Mutating a nanobody against a PadR-family protein

Our target is a PadR N-terminal domain-containing transcription regulator from Acidobacteriota: MAKAPNQVPDELKHLFPLTPAVFFILFALADGEKHGYAIMQSVSELSADQFRMGPGTLYSTIQRLEEMELIEETEGTGEPSDHESRRRYYKLTSIGRTVLKADIGRMESVIRLARERKLTPSTAG

Our starting binder is a nanobody of 115 residues: QLQLVESGGGLVQAGGSMRLSCAASRNANLSLVGWHRQAPGKQRELVAKIGIRNTYYADSVKGRFTISRDNTKNTVYLQMNSLKVEDTAVYYCAALNDETEEFYWGQGTQVTVSS

In silico complex, binder last:
Amino acid sequence: MAKAPNQVPDELKHLFPLTPAVFFILFALADGEKHGYAIMQSVSELSADQFRMGPGTLYSTIQRLEEMELIEETEGTGEPSDHESRRRYYKLTSIGRTVLKADIGRMESVIRLARERKLTPSTAG
Amino acid sequence: QLQLVESGGGLVQAGGSMRLSCAASRNANLSLVGWHRQAPGKQRELVAKIGIRNTYYADSVKGRFTISRDNTKNTVYLQMNSLKVEDTAVYYCAALNDETEEFYWGQGTQVTVSS
């Protein structure tokens, strides 16, 4: 049996491979709930600034991920501020975590094959 | 460890009704509970599922099939009305176990709709 994500629901298999926007948003939320700007910061950090996301792409992607129930809005952990708006916080659902892990597994399988074929960069310590 | 066990399949005449049941072998927090089917020569397709907020039905079964869940019995049902020959397939129960983050499948139950 391949290491591929055989535990992904059939209706979600079309998502793979995940786009960078989807992957990094899910990855950004893996360690806890975040509001939109924190997600954008985390995406930049996780991608080593190789992938940048503006608010438009962020919120359109969030809407799609909510519709697929990969993420959900939470009450947030921050205190209400004097400017009266509550920040909208998002967290991974168990479905979203399963999808993220599946794509990481796909990448691990590809990297393993690349090493067997001597295609990975040599690192000089 | 966790097992999903389907029951209720069999032979039915077109226009008839049938109810499938899917019982989990132990208490577990399950999400994306649903039914899939595979007709001969076709790819398996989602029929109905209970998501976090929304229930989904494939277009081919809307208005005829109803998915429901009894959390106290750890059981998921698929009520199939107005059955058509096209509904003939092996029906699989499936769910995501929230604790293990793994997706589980039942062994399937045959539904055969005769004209």

The site takes in the target's N-terminal loop around Pro9 to Leu12, an acidic patch around Glu69, and a helix carrying Ser94, Ile95, Arg97 and Lys101. The nanobody meets the loop largely with its framework, the acidic patch with CDR2, and the helix with CDR3 and a little of CDR1. Numbering runs sequentially along each chain and follows no antibody scheme.

Every structure and binding change here is a computational prediction, not an observation. Each step mutates the best design so far, the incumbent, and is judged against it.

Step 1. We begin with Tyr56Trp/Glu101Asp. Tyr56 in CDR2 has no steady partner, while Glu101 in CDR3 forms salt bridges with target Arg97 and Lys101 and a backbone hydrogen bond to Thr98. The pair likely disfavors complex formation, so we keep the starting design. The variant cannot be placed reliably on the target, which leaves the loss unexplained and neither mutation singled out.

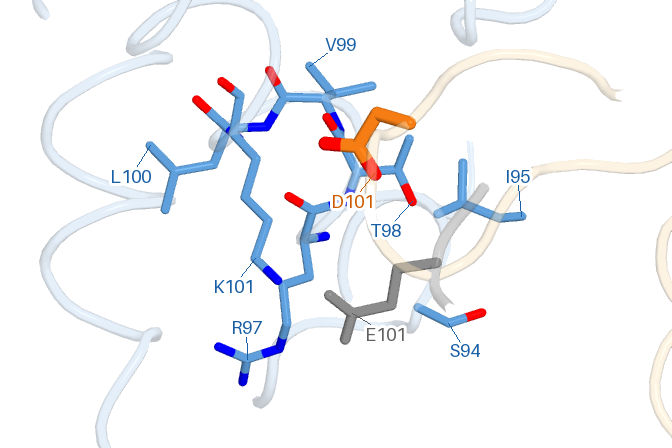
Glu101Asp, overlaid on the earlier pose near target Arg97, Thr98 and Lys101, with the old side chain gray, the new one orange and target residues blue. Only one of the repeated predictions is pictured each time, with dashes for its possible hydrogen bonds; the text goes by what most predictions agree on, which may be fewer bonds.

Step 2. Next comes Asn54Ile/Asp98Asn. The backbone of Asn54 in CDR2 hydrogen-bonds to target Glu69, and Asp98 in CDR3 hydrogen-bonds to target Ser94. Looking at this pair, the predicted binding verdict is unfavorable, and we drop it. No dependable complex emerges. Removing a polar side chain or a negative charge might each be costly, but we cannot separate the two.

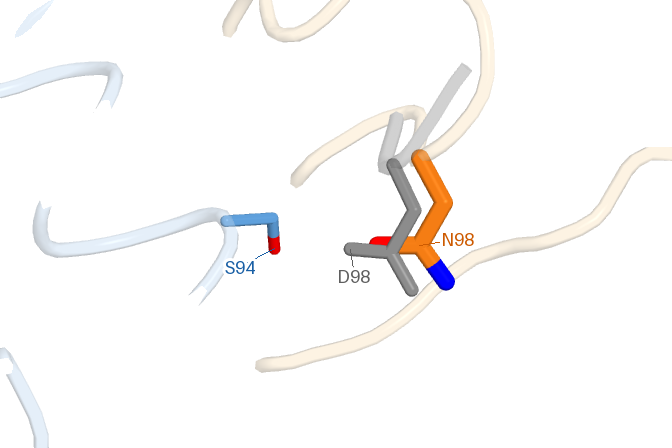
Asp98Asn, overlaid on the earlier pose beside target Ser94.

Step 3. Asp98Leu, on its own, replaces that partner of target Ser94 with a hydrocarbon of similar size. The computed verdict is a loss, and the starting design stays. The variant's position is uncertain, but leucine's side chain cannot hydrogen-bond, so we may infer that the polar contact is useful.

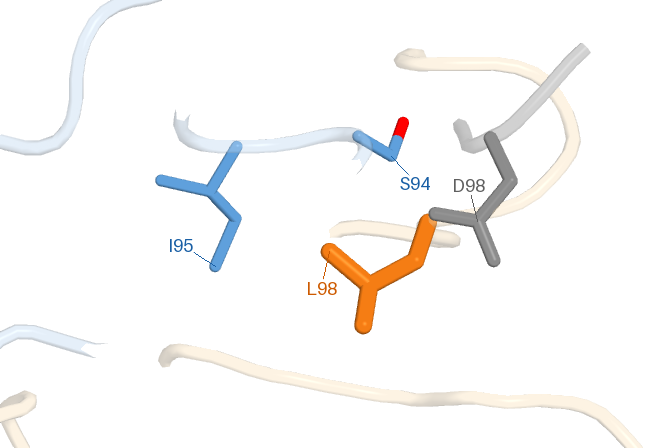
Asp98Leu with target Ser94 and Ile95.

Step 4. Now take Asn29Ser/Ile52Arg. Asn29 in CDR1 makes no lasting contact; Ile52 in CDR2 rests against target Glu69 and Thr93, with its backbone bonded to Glu69. These mutations likely favor complex formation by a large margin, giving a new incumbent. Arg52 keeps the backbone bond and adds a salt bridge to target Glu72, while Ser29 stays unengaged. The nanobody also shifts: its Ser31 meets target Ile95, its Arg53 meets Glu66, its Leu32 trades Pro9 for Leu12, and CDR3 loses contacts with Thr98. A positive charge reaching the acidic patch is the plausible cause, though it is not tested alone.

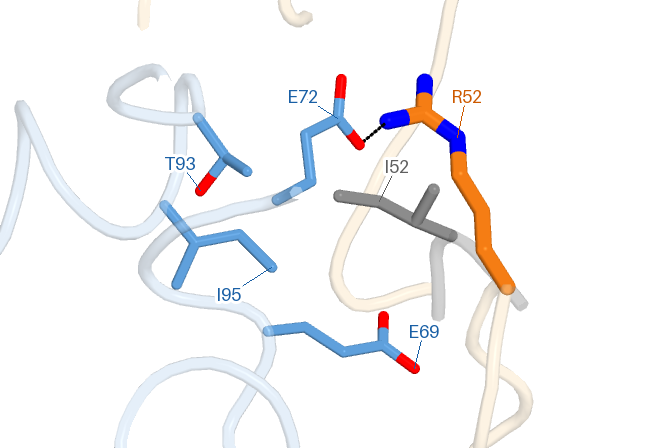
Ile52Arg among target Glu69, Glu72, Thr93 and Ile95.

Step 5. Lys49Arg/Arg52His changes two CDR2 residues. Lys49 now only grazes target Glu11, and Arg52 pairs with target Glu72. Here the modelled binding verdict is unfavorable, and the incumbent holds. Arg49 gains a salt bridge to Glu11, but His52 keeps only the backbone bond, and binder Leu32 leaves target Leu12. Histidine is shorter than arginine and mostly uncharged, so the new bridge apparently fails to repay the lost one.

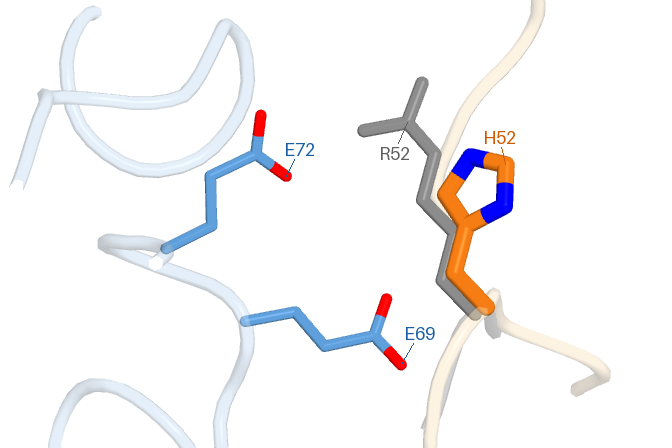
Arg52His with target Glu69 and Glu72.

Step 6. Consider Leu32Ile/Arg53Asn. Leu32 in CDR1 lies against target Leu12 and Ile95; Arg53 in CDR2 lies along target Glu66 and Glu69, bonding to the latter through its backbone. The predicted verdict is a large loss, and we keep neither. With no reliable structure, we can only suggest that isoleucine's earlier branch fits poorly, or that the acidic patch misses a positive charge.

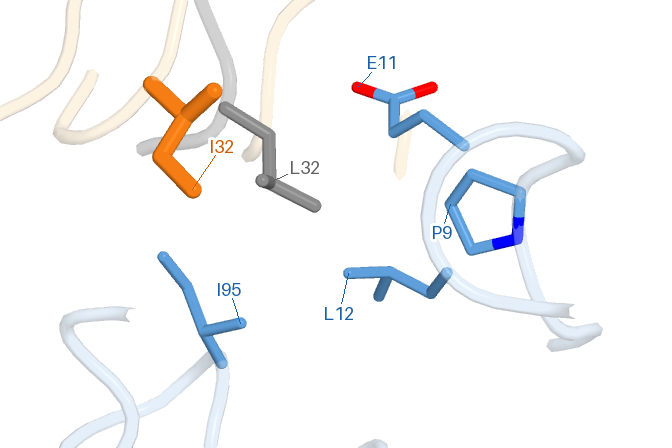
Leu32Ile, overlaid on the earlier pose among target Pro9, Glu11, Leu12 and Ile95.

Step 7. Arg52Tyr/Leu96Phe introduces two aromatic rings. Arg52 bridges to target Glu72, and Leu96 in CDR3 touches target Ser94 and Ile95. The pair likely disfavors complex formation and is set aside. In a shifted pose, Tyr52 contacts target Glu69, Thr93 and Ile95 and hydrogen-bonds to the Ile95 backbone. Phe96 adds target Thr98, and binder Trp105 meets Asp10. Yet the Glu72 bridge disappears, along with contacts from binder Ser31, Leu32 and Arg53. The added packing seems worth less than what it displaces.

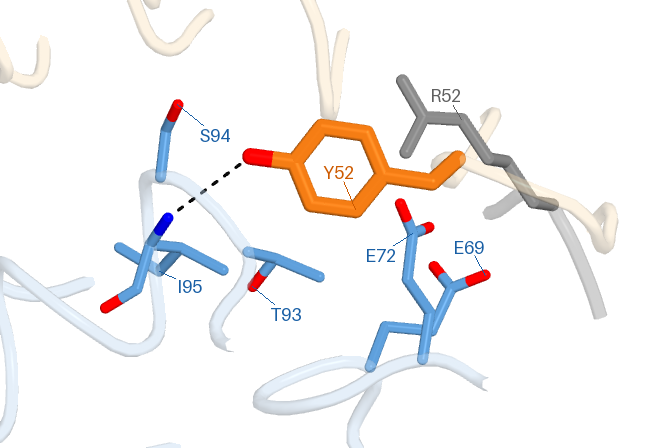
Arg52Tyr among target Glu69, Glu72, Thr93 and Ile95.

Step 8. Glu101Phe/Phe103Ser lies wholly in CDR3, where Glu101 pairs with target Arg97 and Lys101 and Phe103 leans on target Pro9. Looking at these mutations, the computed binding verdict is strongly unfavorable, so the incumbent stays. No trustworthy arrangement is found. Giving up both a complementary charge and a ring against proline could explain this, in unknown shares.

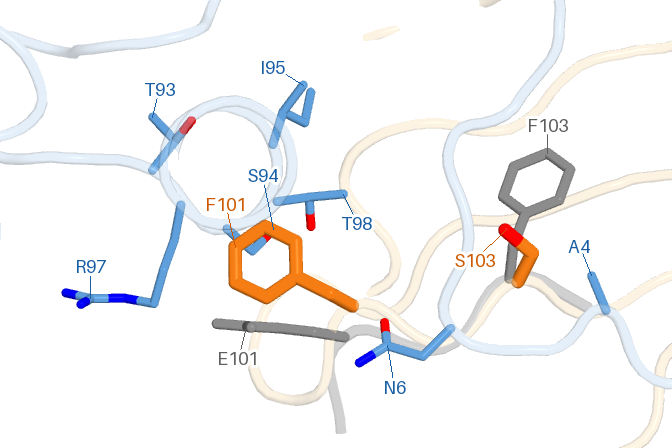
Glu101Phe/Phe103Ser, overlaid on the earlier pose near target Ala4, Asn6, Ser94 and Arg97.

Step 9. We turn to Arg53Lys/Tyr56Trp. Arg53 touches target Glu66 and Glu69, while Tyr56 still has no steady contact. The modelled verdict is a gain, and both mutations are carried forward. Lys53 keeps the packing and backbone bond at Glu69 but lets go of Glu66, and Trp56 finds no partner. Elsewhere, binder Leu32 reaches target Glu11, framework His36 hydrogen-bonds to that same glutamate, and framework Leu46 meets target Asp10. The benefit may be indirect, through better seating on the N-terminal loop, and neither mutation can claim it alone.

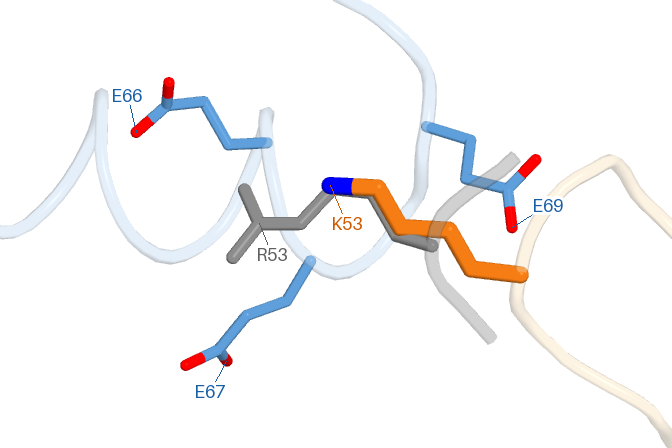
Arg53Lys beside target Glu66, Glu67 and Glu69.

Step 10. Asp98Phe/Phe103His returns us to CDR3. Asp98 hydrogen-bonds to target Ser94, and Phe103 now covers target Pro9 and Glu11. The pair likely disfavors complex formation strongly, and we discard it. The binding geometry is unresolved, but phenylalanine cannot supply aspartate's hydrogen bond, and the smaller, more polar histidine may suit the proline less well.

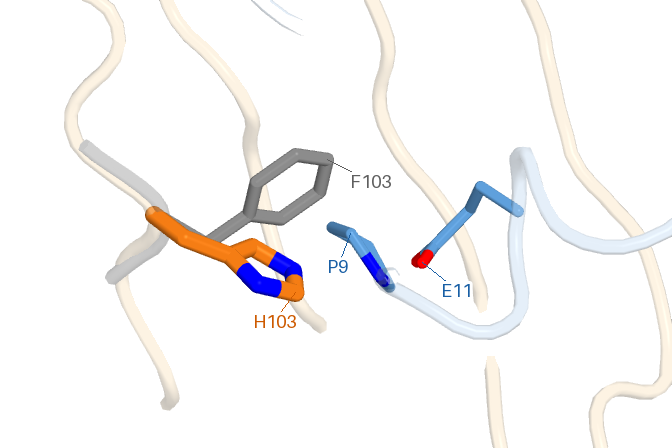
Phe103His, overlaid on the earlier pose by target Pro9 and Glu11.

Step 11. Gly51Met adds a side chain in CDR2, where glycine only brushes target Glu69. For this mutation the predicted binding verdict is favorable, and it joins the incumbent. Met51 settles against target Glu69 and Ile95, with other contacts unchanged. This time the credit belongs to one mutation, whose flexible, nonpolar chain probably fills space between the acidic patch and the helix.

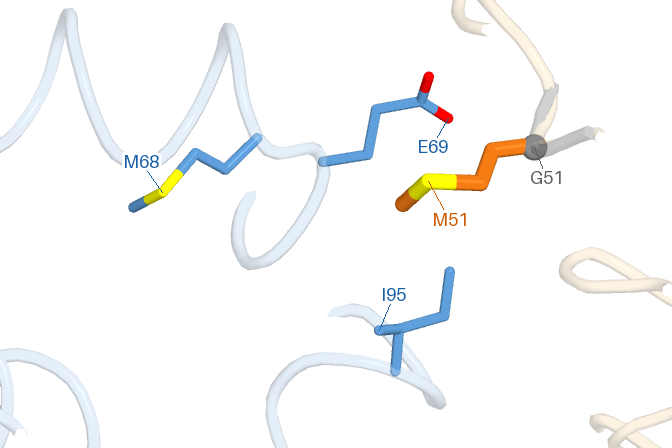
Gly51Met with target Met68, Glu69 and Ile95.

Step 12. Gly34Tyr/Phe103Gly adds one ring and removes another. Gly34 in CDR1 scarcely reaches target Glu11, while Phe103 sits against target Pro9 and Glu11. The computed verdict is a large loss, leaving the incumbent in place. We have no firm pose to inspect. Glycine cannot replace the ring's packing, and tyrosine may crowd the target's loop.

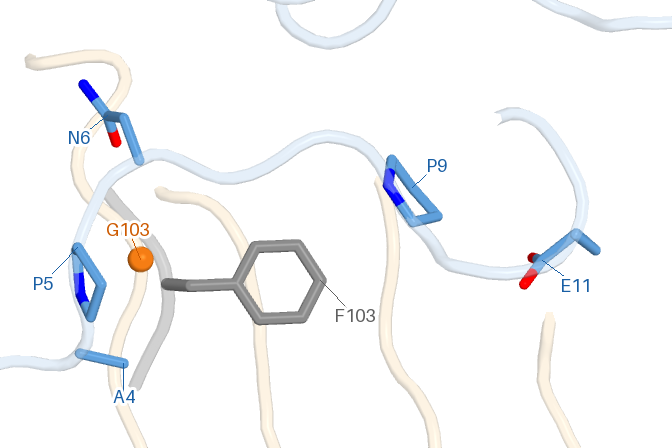
Phe103Gly near target Asn6, Pro9 and Glu11.

Step 13. Glu102Met removes a charge from a CDR3 position with no regular target contact. It likely leaves complex formation about unchanged and is not adopted. Met102 is also unengaged, which probably explains the indifference. A hydrogen bond appears between binder Lys53 and the backbone of target Glu66, without evident benefit.

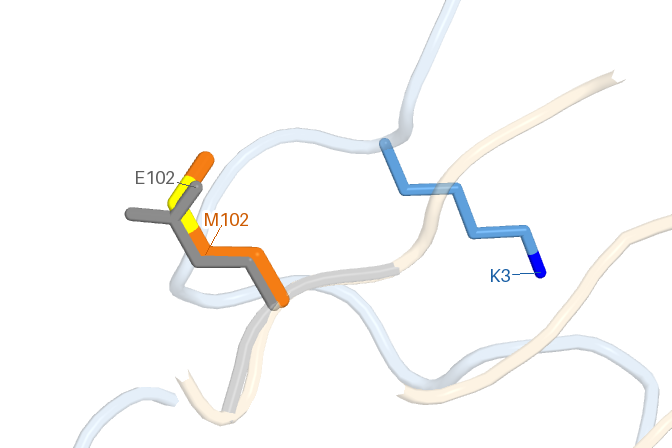
Glu102Met with target Lys3.

Step 14. One residue back, Glu101Arg reverses the charge that pairs with target Arg97 and Lys101. Looking at this mutation, the modelled binding verdict is strongly unfavorable, and glutamate stays. Arg101 still touches Arg97, but both salt bridges are gone and two positive charges now sit close together. As the only mutation, it argues that this position depends on charge more than on packing.

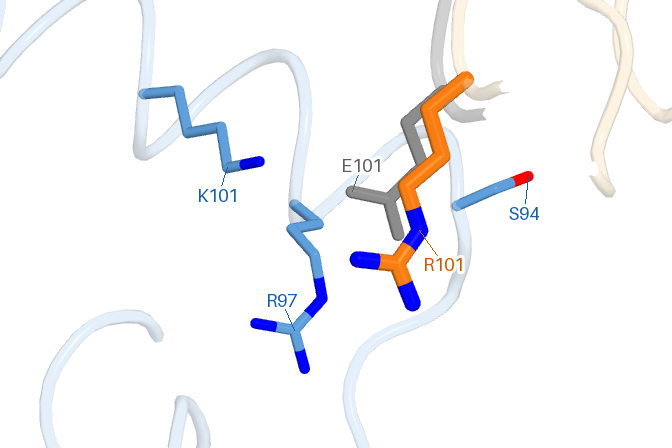
Glu101Arg with target Ser94, Arg97 and Lys101.

Step 15. Ser31Tyr/Gly34His enlarges two small CDR1 residues. Ser31 hydrogen-bonds to target Ser94 and touches Ile95, while Gly34 just skims target Glu11. The predicted verdict is a large loss, and neither is kept. The variant has no convincing placement. Crowding is a reasonable guess, since both pairs that enlarge Gly34 fare badly, but each also replaces another contact residue.

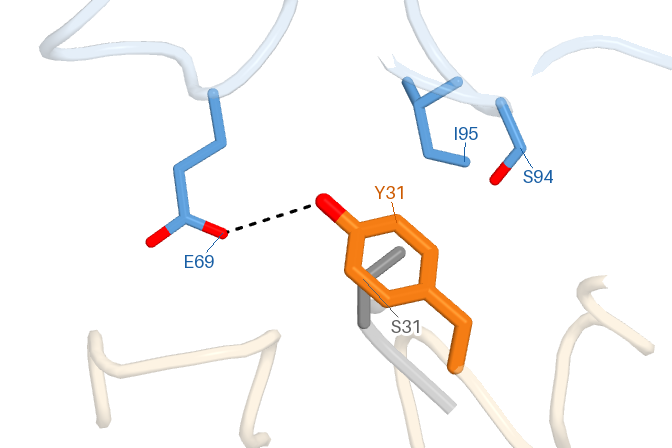
Ser31Tyr among target Glu69, Ser94 and Ile95.

Step 16. Glu102Gln swaps an acid for its amide at the CDR3 position that lacks a steady partner. It likely has little effect on complex formation, so the incumbent remains. Gln102 makes no lasting contact either, again suggesting that this charge contributes little to the interface.

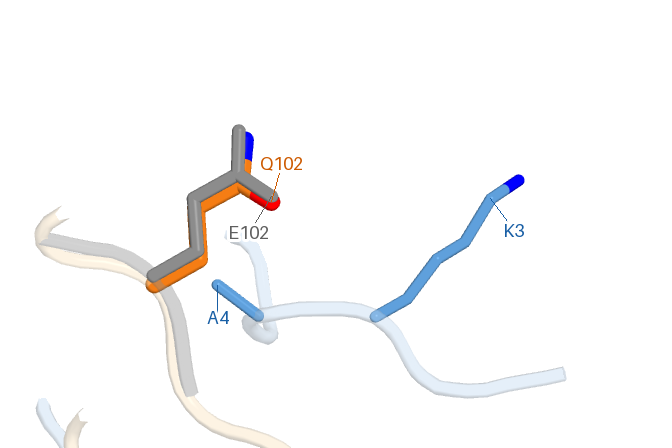
Glu102Gln with target Lys3 and Ala4.

Step 17. Lys53Arg/Glu101Asp preserves both charges. Lys53 contacts target Glu69, and Glu101 bridges to target Arg97 and Lys101. For this pair the computed binding verdict is neutral, and we retain the incumbent. Arg53 adds a hydrogen bond to the backbone of target Glu66. Asp101 keeps both bridges and bonds to target Ser94, while binder Asp98 loses its bond there. Charge seems to matter more than length in this setting, although Glu101Asp was part of the losing pair in step 1.

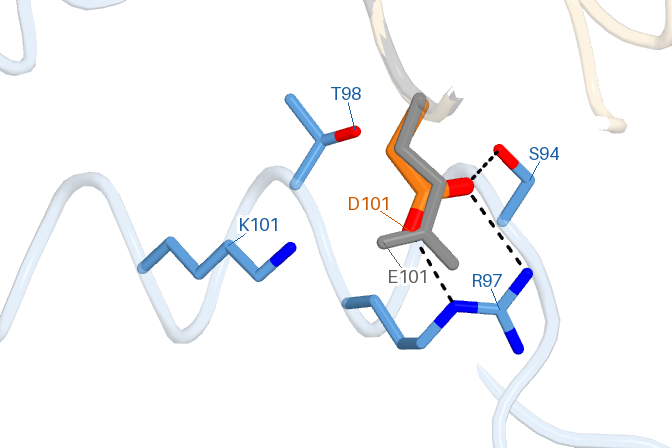
Glu101Asp among target Ser94, Arg97, Thr98 and Lys101.

The best design is therefore the incumbent from step 11, carrying Asn29Ser/Gly51Met/Ile52Arg/Arg53Lys/Tyr56Trp. Its interface is modelled with confidence, and it is predicted to bind far better than the starting nanobody.

Here is its sequence: QLQLVESGGGLVQAGGSMRLSCAASRNASLSLVGWHRQAPGKQRELVAKIMRKNTWYADSVKGRFTISRDNTKNTVYLQMNSLKVEDTAVYYCAALNDETEEFYWGQGTQVTVSS

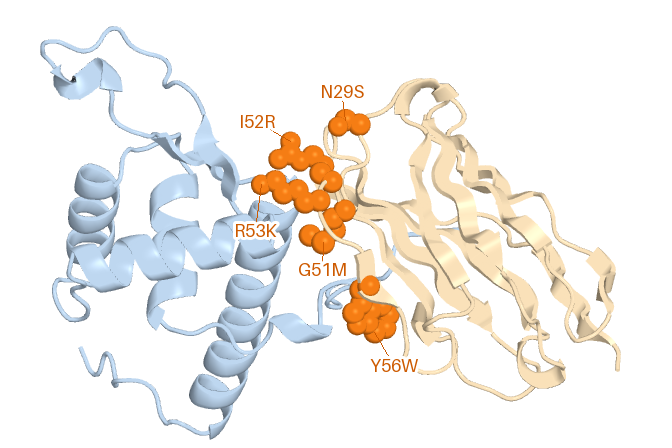
The whole final complex, with the target pale blue, the binder pale orange and side chains that differ from the start as orange spheres.

So what does this target want? At its acidic patch, the predictions favor a positively charged CDR2: arginine at binder position 52 to reach target Glu72, and lysine or arginine at 53. The backbone of binder residues 52 to 54 holds target Glu69, and methionine at 51 adds packing against Glu69 and Ile95.

Along the helix, they favor an acidic residue at binder position 101, facing target Arg97 and Lys101. Binder Ser31 and Asp98 offer hydrogen bonds to target Ser94, while the leucines at 32 and 96 cover target Ile95. At the N-terminal loop, the preferred design keeps Phe103 against target Pro9 and Glu11, with framework His36 and Leu46 meeting target Asp10 and Glu11.

The predictions argue against a positive charge at binder position 101 or leucine at 98. Less directly, because those mutations come in pairs, they also discourage replacing Arg52, Leu32 or Phe103, neutralizing position 53, and adding bulk at 31 or 34. Position 102 tolerates both substitutions tried, with no gain. Overall, they favor matching each charged patch on the target and adding nonpolar packing where it leaves those pairings intact.